Side-chain substitutions in a minibinder against an aldehyde-activating protein

The target was an aldehyde-activating protein from Alphaproteobacteria, or possibly one domain of it. Its site was rich in methionine, with a hydrophobic patch on the strands bordered by loops and acidic side chains.

Target sequence: MSNTENGFSGSCLCEAVTYETTAMPMMSVNCYCVDCRKVSGSSHSTHAVMMGDAVEIKGDVKVYDRPSDHGAVISRAFCETCGSGVYNLNSNMPAMIFLRASTLDDMEILAPSMNVYASRAASWVALDPKLPTHAEMPEAGAEKTIAENSRK

Starting binder, 83 residues: GIRKVSAERDGDRLTVVFDVPDKKFVKAILIIDPTEFKGRPVQEVVSILIDKDGREYVFDKKANVKNEREMIALVEFQVFMAN

Backbone model:
Amino acid sequence: MSNTENGFSGSCLCEAVTYETTAMPMMSVNCYCVDCRKVSGSSHSTHAVMMGDAVEIKGDVKVYDRPSDHGAVISRAFCETCGSGVYNLNSNMPAMIFLRASTLDDMEILAPSMNVYASRAASWVALDPKLPTHAEMPEAGAEKTIAENSRK
Amino acid sequence: GIRKVSAERDGDRLTVVFDVPDKKFVKAILIIDPTEFKGRPVQEVVSILIDKDGREYVFDKKANVKNEREMIALVEFQVFMAN
Repeated sequence: MSNTENGFSGSCLCEAVTYETTAMPMMSVNCYCVDCRKVSGSSHSTHAVMMGDAVEIKGDVKVYDRPSDHGAVISRAFCETCGSGVYNLNSNMPAMIFLRASTLDDMEILAPSMNVYASRAASWVALDPKLPTHAEMPEAGAEKTIAENSRK
Repeated sequence: GIRKVSAERDGDRLTVVFDVPDKKFVKAILIIDPTEFKGRPVQEVVSILIDKDGREYVFDKKANVKNEREMIALVEFQVFMAN
């Protein structure tokens, strides 16, 4: 049987880049920061958080590296044929891979847990009001000053 | 790094406590309940990060953490998000 029986699969638009996993995401989030908006071509990017070694990726990607203000380099992998963004890597969390939810074959396997950087969303963007929504990153009843980082 | 301090099981619920050696945080508590999502075995995981002032940062979601390695990875990601 397919190795996605209890997991999932995905591909870029032209299907030259594919991935499979037998795992469900550890977590998923909607990010409205400027970098996510620009690389997705949408109001936000949804990320499925996975262990890197749980995901088998095939096909050729090109990678764009960009420093974040958190001291990490974010590597954004996209299909070199069709341009679809497929996954991100974070240099501070090298064991993890962040799959771009737009590439999932079945997006219904995701249940995003929160909206982050929601203050960056355009006023005409509707966010799911049932999700925990953070102007920036999550806070525990105290203010968190990470706004400068979100302007990427 | 992040180290397991304790694990307690109460029926199907697993509660795991981690020391978090970070400049802001000191502890993480994961409360893990098995469940289903669209016919798939998954978990509901409540993560509580505790900072040096005793403040709690709560993450409540469906997740999958099959072992200690994955629990540590989830905590690392949550610490990153909350810093």

The binder's helix laid F77 among target M27, V49, M93, M96 and F98, while its strands met the neighboring loops. All structures and binding outcomes here were computed, and none was measured. Each design was made from the best so far, called the reference, and compared with it.

The first design combined E44R and F59D. Binder E44 had no steady contact, and F59 lay against target M114 and P138. The pair tightened the predicted hold on the target and became the reference. R44 grazed target S150, and D59 grazed target M114, P132 and H134. Aspartate may suit a position beside histidine, though either substitution could have been responsible.

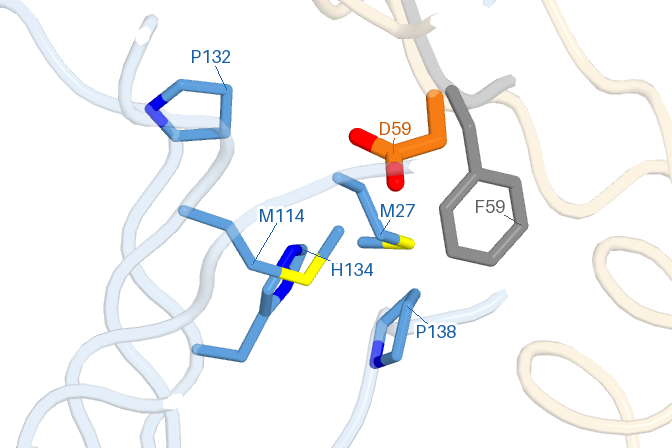
F59D near target M114, P132, H134 and P138, with the old side chain gray, the new one orange and target residues blue. Here and below, any dashes link polar atoms that lie close in one sampled model; only those that persist from model to model count as bonds in the text.

M81T replaced a helix methionine that rested on target V116. It appeared detrimental to predicted binding and was dropped. T81 touched target M137 instead, and binder R13 and I31 left target S150. The short, polar threonine probably filled this nonpolar space less well.

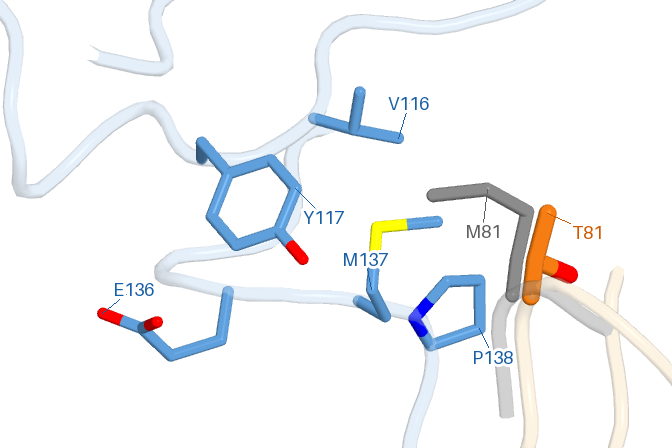
M81T with target V116, M137 and P138.

R40L and A82V altered an arginine lying on target I109 and an alanine skimming target M137. The predicted outcome was essentially no change in affinity, so the reference stayed. L40 still covered target I109, and V82 only brushed target P138. Leucine could apparently stand in for the aliphatic stem of arginine.

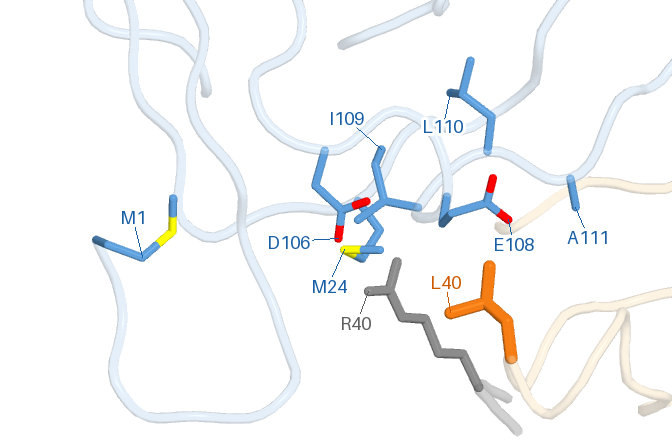
R40L with target D106, E108 and I109.

R13F came with A63V. Binder R13 touched target S150 and hydrogen-bonded to its backbone, while A63 grazed target M26. This binder was predicted to underperform the reference by a wide margin and was discarded. It could not be placed reliably on the target, so no contacts were available to explain the result.

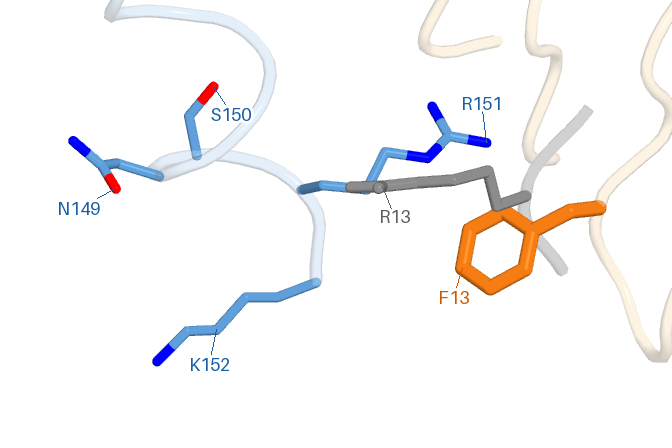
R13F with target N149, S150 and R151.

K61F changed a strand lysine lying across target M27, S113 and M114. It left the modelled hold tighter and was carried forward. F61 kept the same partners, binder V65 gained target M26, and the contacts with target S150 disappeared. A phenyl ring probably suited the flanking methionines better than a charged amine did.

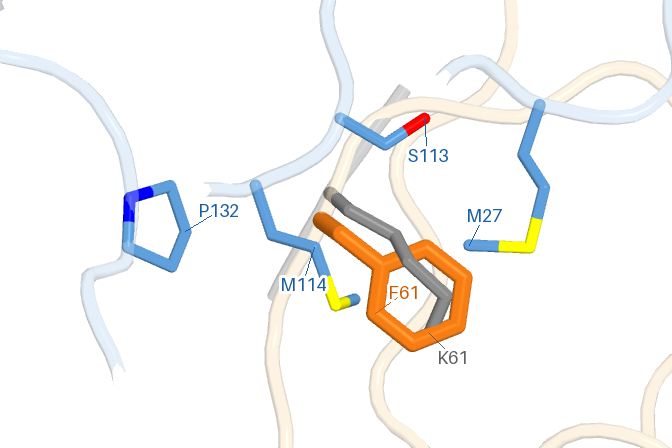
K61F with target M27, S113 and M114.

A63E was paired with F80V. Binder A63 lay just within reach of target M26, and F80 nestled among target H70, A72, N90, N92 and M93. The pair appeared severely detrimental to predicted binding and was rejected. The binder shifted, E63 pressed against target M26 and M27, and V80 retained only target M93. A charge beside methionines and an underfilled pocket were both plausible causes.

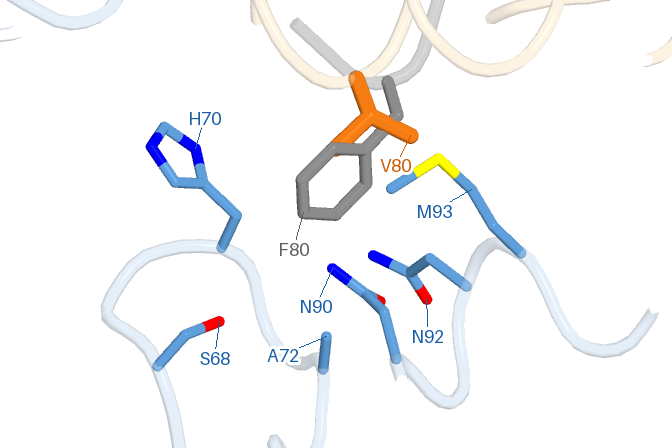
F80V with target H70, A72, N90 and M93.

R55K and F80Y changed an arginine with no steady contact and that same pocket phenylalanine. Predicted affinity was about unchanged, and neither was kept. K55 reached target A140, while Y80 preserved the ring's contacts and hydrogen-bonded to target N90. The bond may only have repaid the cost of removing water from the hydroxyl.

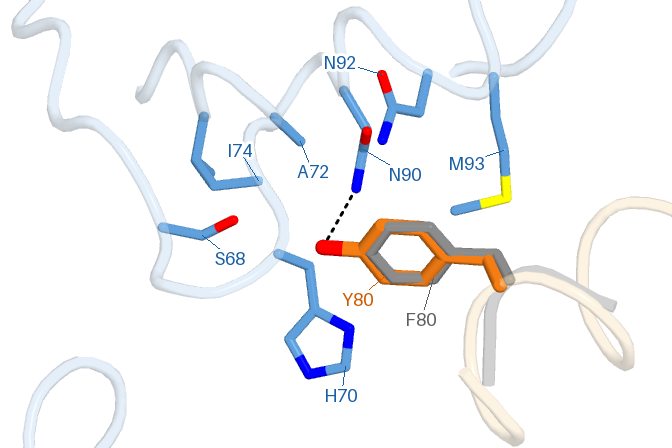
F80Y with target H70, N90, N92 and M93.

K24F and F37M replaced a loop lysine without a steady partner and a ring resting on target A111 and P112. The binder was predicted to underperform the reference and was set aside. F24 found no partner, and M37 held only target A111. The pose moved, and binder R40 lost its backbone hydrogen bonds to target E108 and I109. A flat ring may have seated this loop better than flexible methionine.

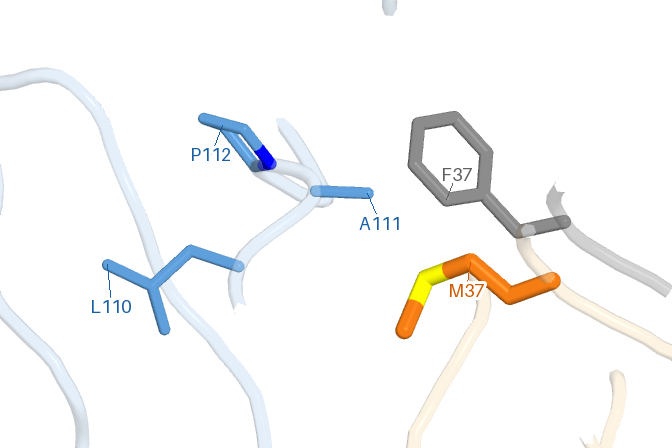
F37M with target L110, A111 and P112.

D59V was combined with L74M. In the current reference, D59 hydrogen-bonded to target H134 and L74 touched target M27. The predicted hold loosened, and the pair was dropped. V59 met target M114 and P138, and M74 spanned target M26 and M27. The added nonpolar contact may not have compensated for the lost hydrogen bond.

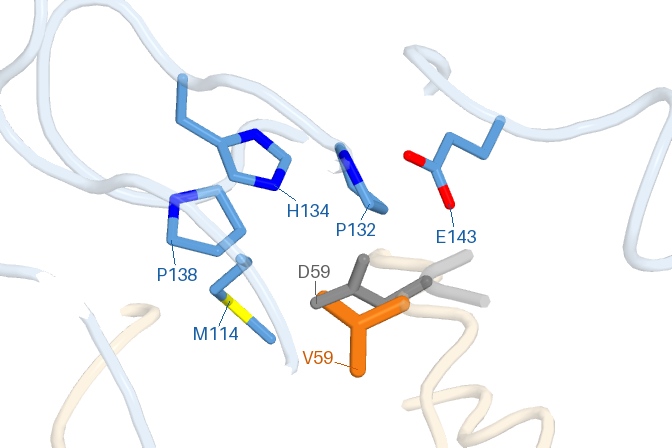
D59V with target M114, H134 and P138.

D59E and F80L lengthened the partner of target H134 and replaced the ring beside target H70 and M93. They appeared detrimental to modelled binding and were not retained. E59 kept the hydrogen bond, whereas L80 touched target N92 and M93 but lost H70, A72 and N90. Incomplete filling of the pocket was the likelier cause, although the longer acid may also have cost something.

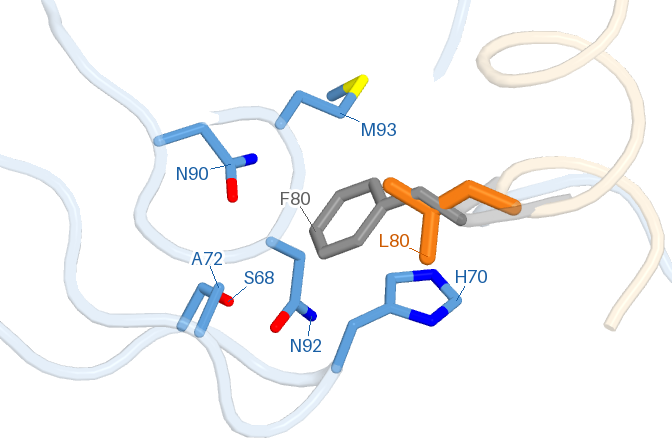
F80L with target H70, A72, N92 and M93.

Y57F accompanied N64H. Binder Y57 had no steady contact, while N64 hydrogen-bonded to the backbones of target P25 and M26. The predicted outcome was a loss of affinity, so the reference stood. F57 lay on target E139 and A140. H64 touched target M24 and kept the main-chain bond to M26, but lost the bond to P25, which may have helped to align the binder's loop.

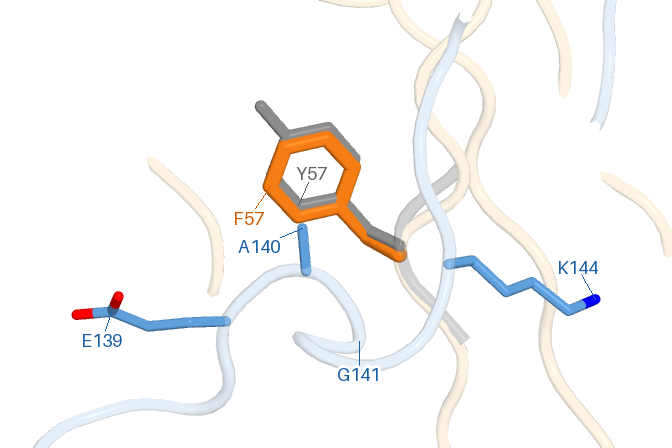
Y57F with target E139, A140 and G141.

R69K and A82M changed an arginine that lay on target M51 and formed a salt bridge with target D53, and an alanine grazing target P138. This binder roughly matched the reference in predicted affinity and was not adopted. K69 preserved both interactions, and M82 settled on target P138. Either long, basic side chain seemed able to serve at position 69.

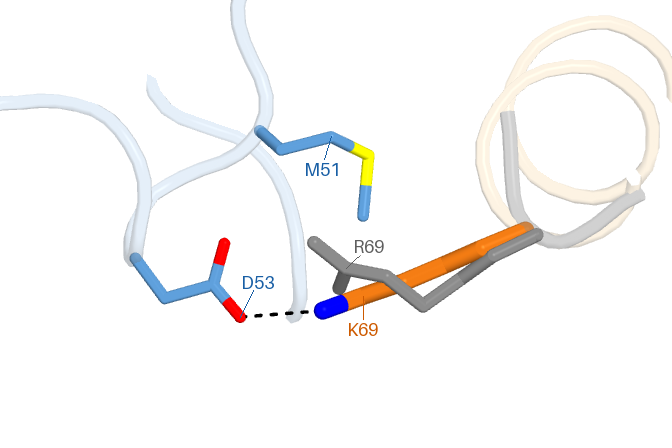
R69K with target M51 and D53.

E56A and F61L replaced a glutamate lacking steady contacts and the ring spanning target M27, S113 and M114. They left the predicted hold looser and were discarded. A56 touched target I146, but L61 kept only target S113. Leucine probably lacked the reach to bridge the methionines.

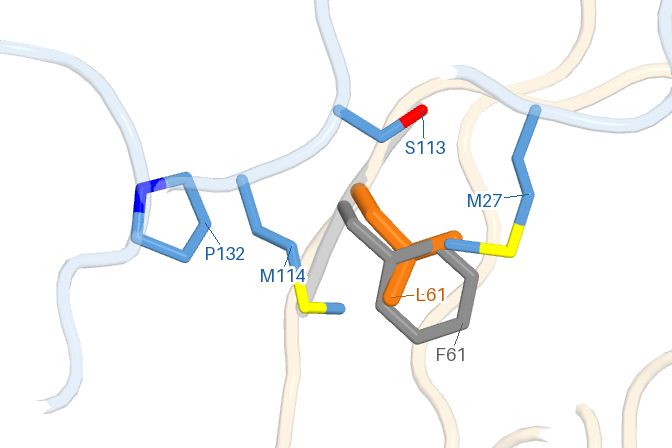
F61L with target M27, S113 and M114.

E70N shortened and neutralized a helix side chain lying against target M26. It appeared detrimental to predicted binding and was dropped. N70 still touched target M26, but binder V65 lost that residue and binder L74 lost target M27. The substitution may have disturbed neighboring packing, although its own contact explained little.

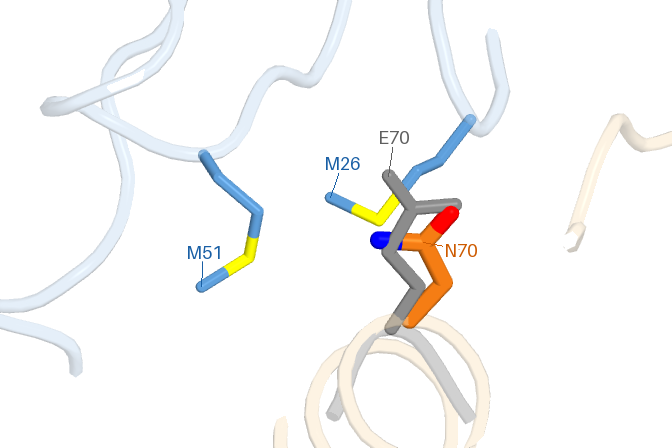
E70N with target M26 and M51.

F37D and M81L replaced the ring on target A111 and P112 and the methionine on target V116 and M137. A large loss of affinity was predicted, and the reference remained. D37 scarcely reached target A111, and L81 kept only target M137. Both positions gave up nonpolar contact, so either could have contributed.

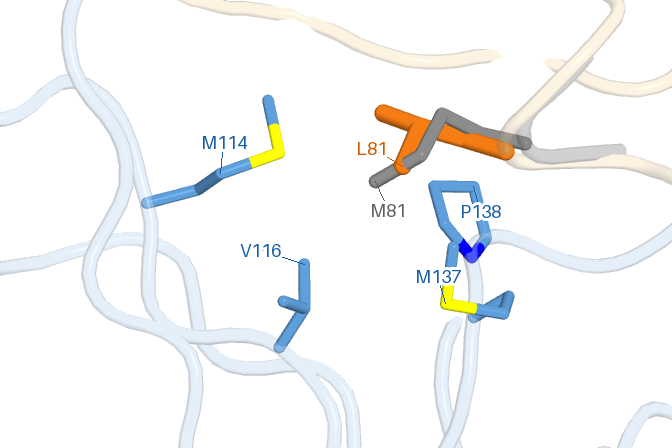
M81L with target V116, M137 and P138.

F37D was also combined with E70Q, changing the same ring and the glutamate on target M26. This binder was predicted to fall far short of the reference and was rejected. Q70 kept its contact, but D37 again only skimmed target A111, and the pose shifted. The repeated result suggested that aspartate fitted this nonpolar loop poorly, though it was never tested alone.

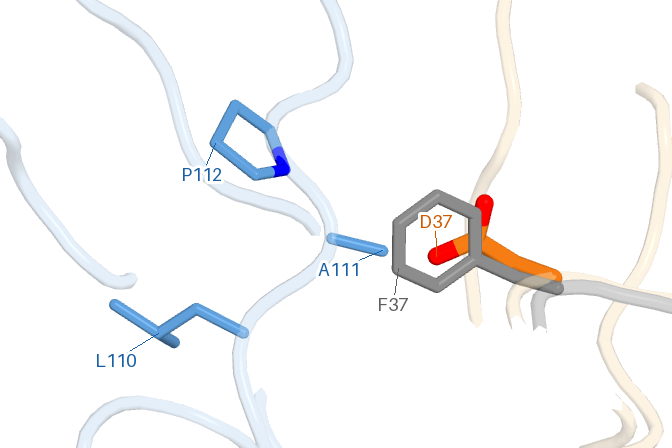
F37D with target L110, A111 and P112.

A63G and Q78L altered residues that lightly touched target M26 and M114, respectively. The pair tightened the predicted hold and became the reference. G63 grazed target P25 and M26, and L78 grazed target M27. Elsewhere, binder D59, N64 and F77 gained target M114, M24 and V49, respectively. Removing a methyl group may have allowed closer seating, consistent with the valine and glutamate designs at position 63, but L78 could also have contributed.

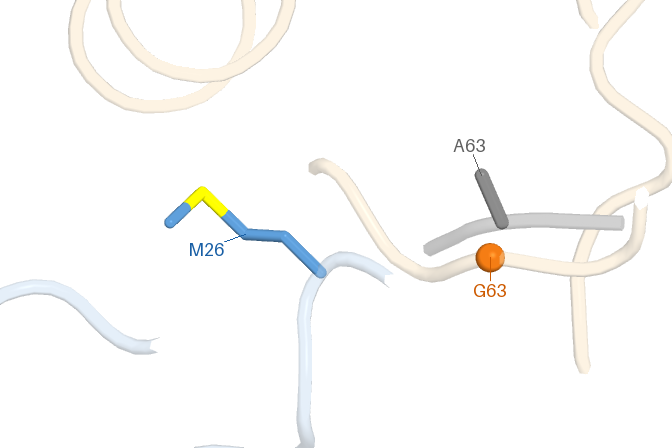
A63G with target M26.

F61M and V65E changed the ring across target M27, S113 and M114 and a loop valine on target M26. They appeared strongly detrimental to predicted binding and were dropped. M61 retained only target M27, and E65 made only glancing contact with target M26. Reduced coverage and a new charge beside methionine were both possible causes.

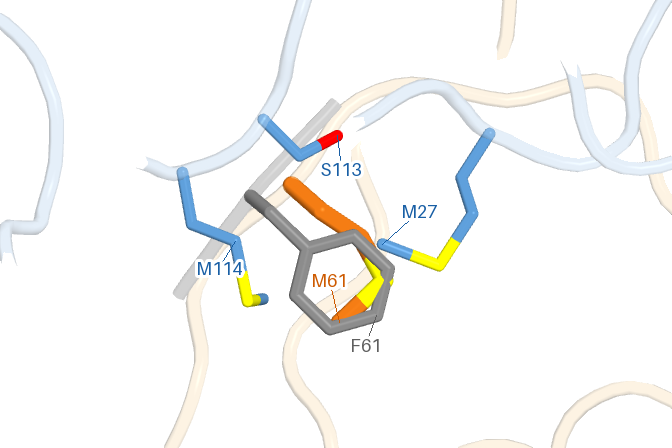
F61M with target M27, S113 and M114.

E76D shortened a helix glutamate lying on target M93 and M96. Predicted affinity was about the same, and the reference was retained. D76 only brushed target M93, suggesting that this packing contributed little.

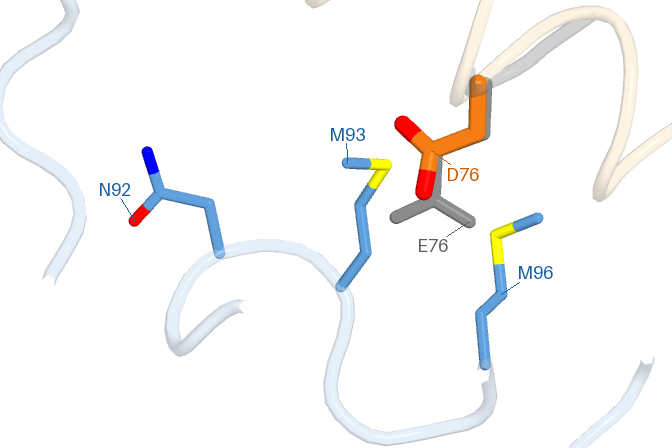
E76D with target N92, M93 and M96.

The best design overall carried E44R, F59D, K61F, A63G and Q78L. It had a confidently modelled interface and was predicted to bind far better than the starting binder.

Its sequence: GIRKVSAERDGDRLTVVFDVPDKKFVKAILIIDPTEFKGRPVQRVVSILIDKDGREYVDDFKGNVKNEREMIALVEFLVFMAN

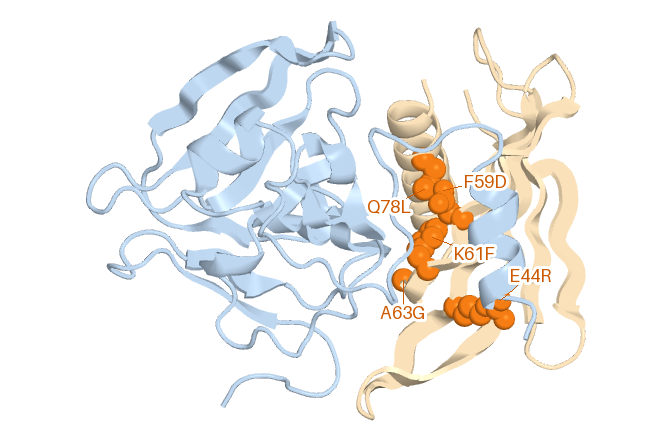
The whole final complex, with the target pale blue, the binder pale orange and side chains that differ from the start as orange spheres.

Against this target, the predictions favored broad aromatic side chains on the binder: phenylalanine at 61 across target M27 and M114, phenylalanine at 37 on target A111 and P112, and phenylalanine or tyrosine at 80 beside target H70 and M93. Binder F77 occupied the central hydrophobic patch, although it was never varied. Methionine was preferred at 81, near target M137.

Around these, the favored binder had aspartate at 59 for target H134, asparagine at 64 for the backbone of target P25, and arginine or lysine at 69 for target D53. Beside target M26 it had glycine at 63, valine at 65 and glutamate at 70. Binder positions 40, 55, 76 and 82 tolerated the changes tried.

The predictions argued against replacing the rings at 37, 61 and 80 with nonaromatic side chains, enlarging position 63, or placing an acid at 37, 63 or 65. Most of these preferences were inferred from paired substitutions, and those for F61, M81 and E70 had the most direct support, from single ones.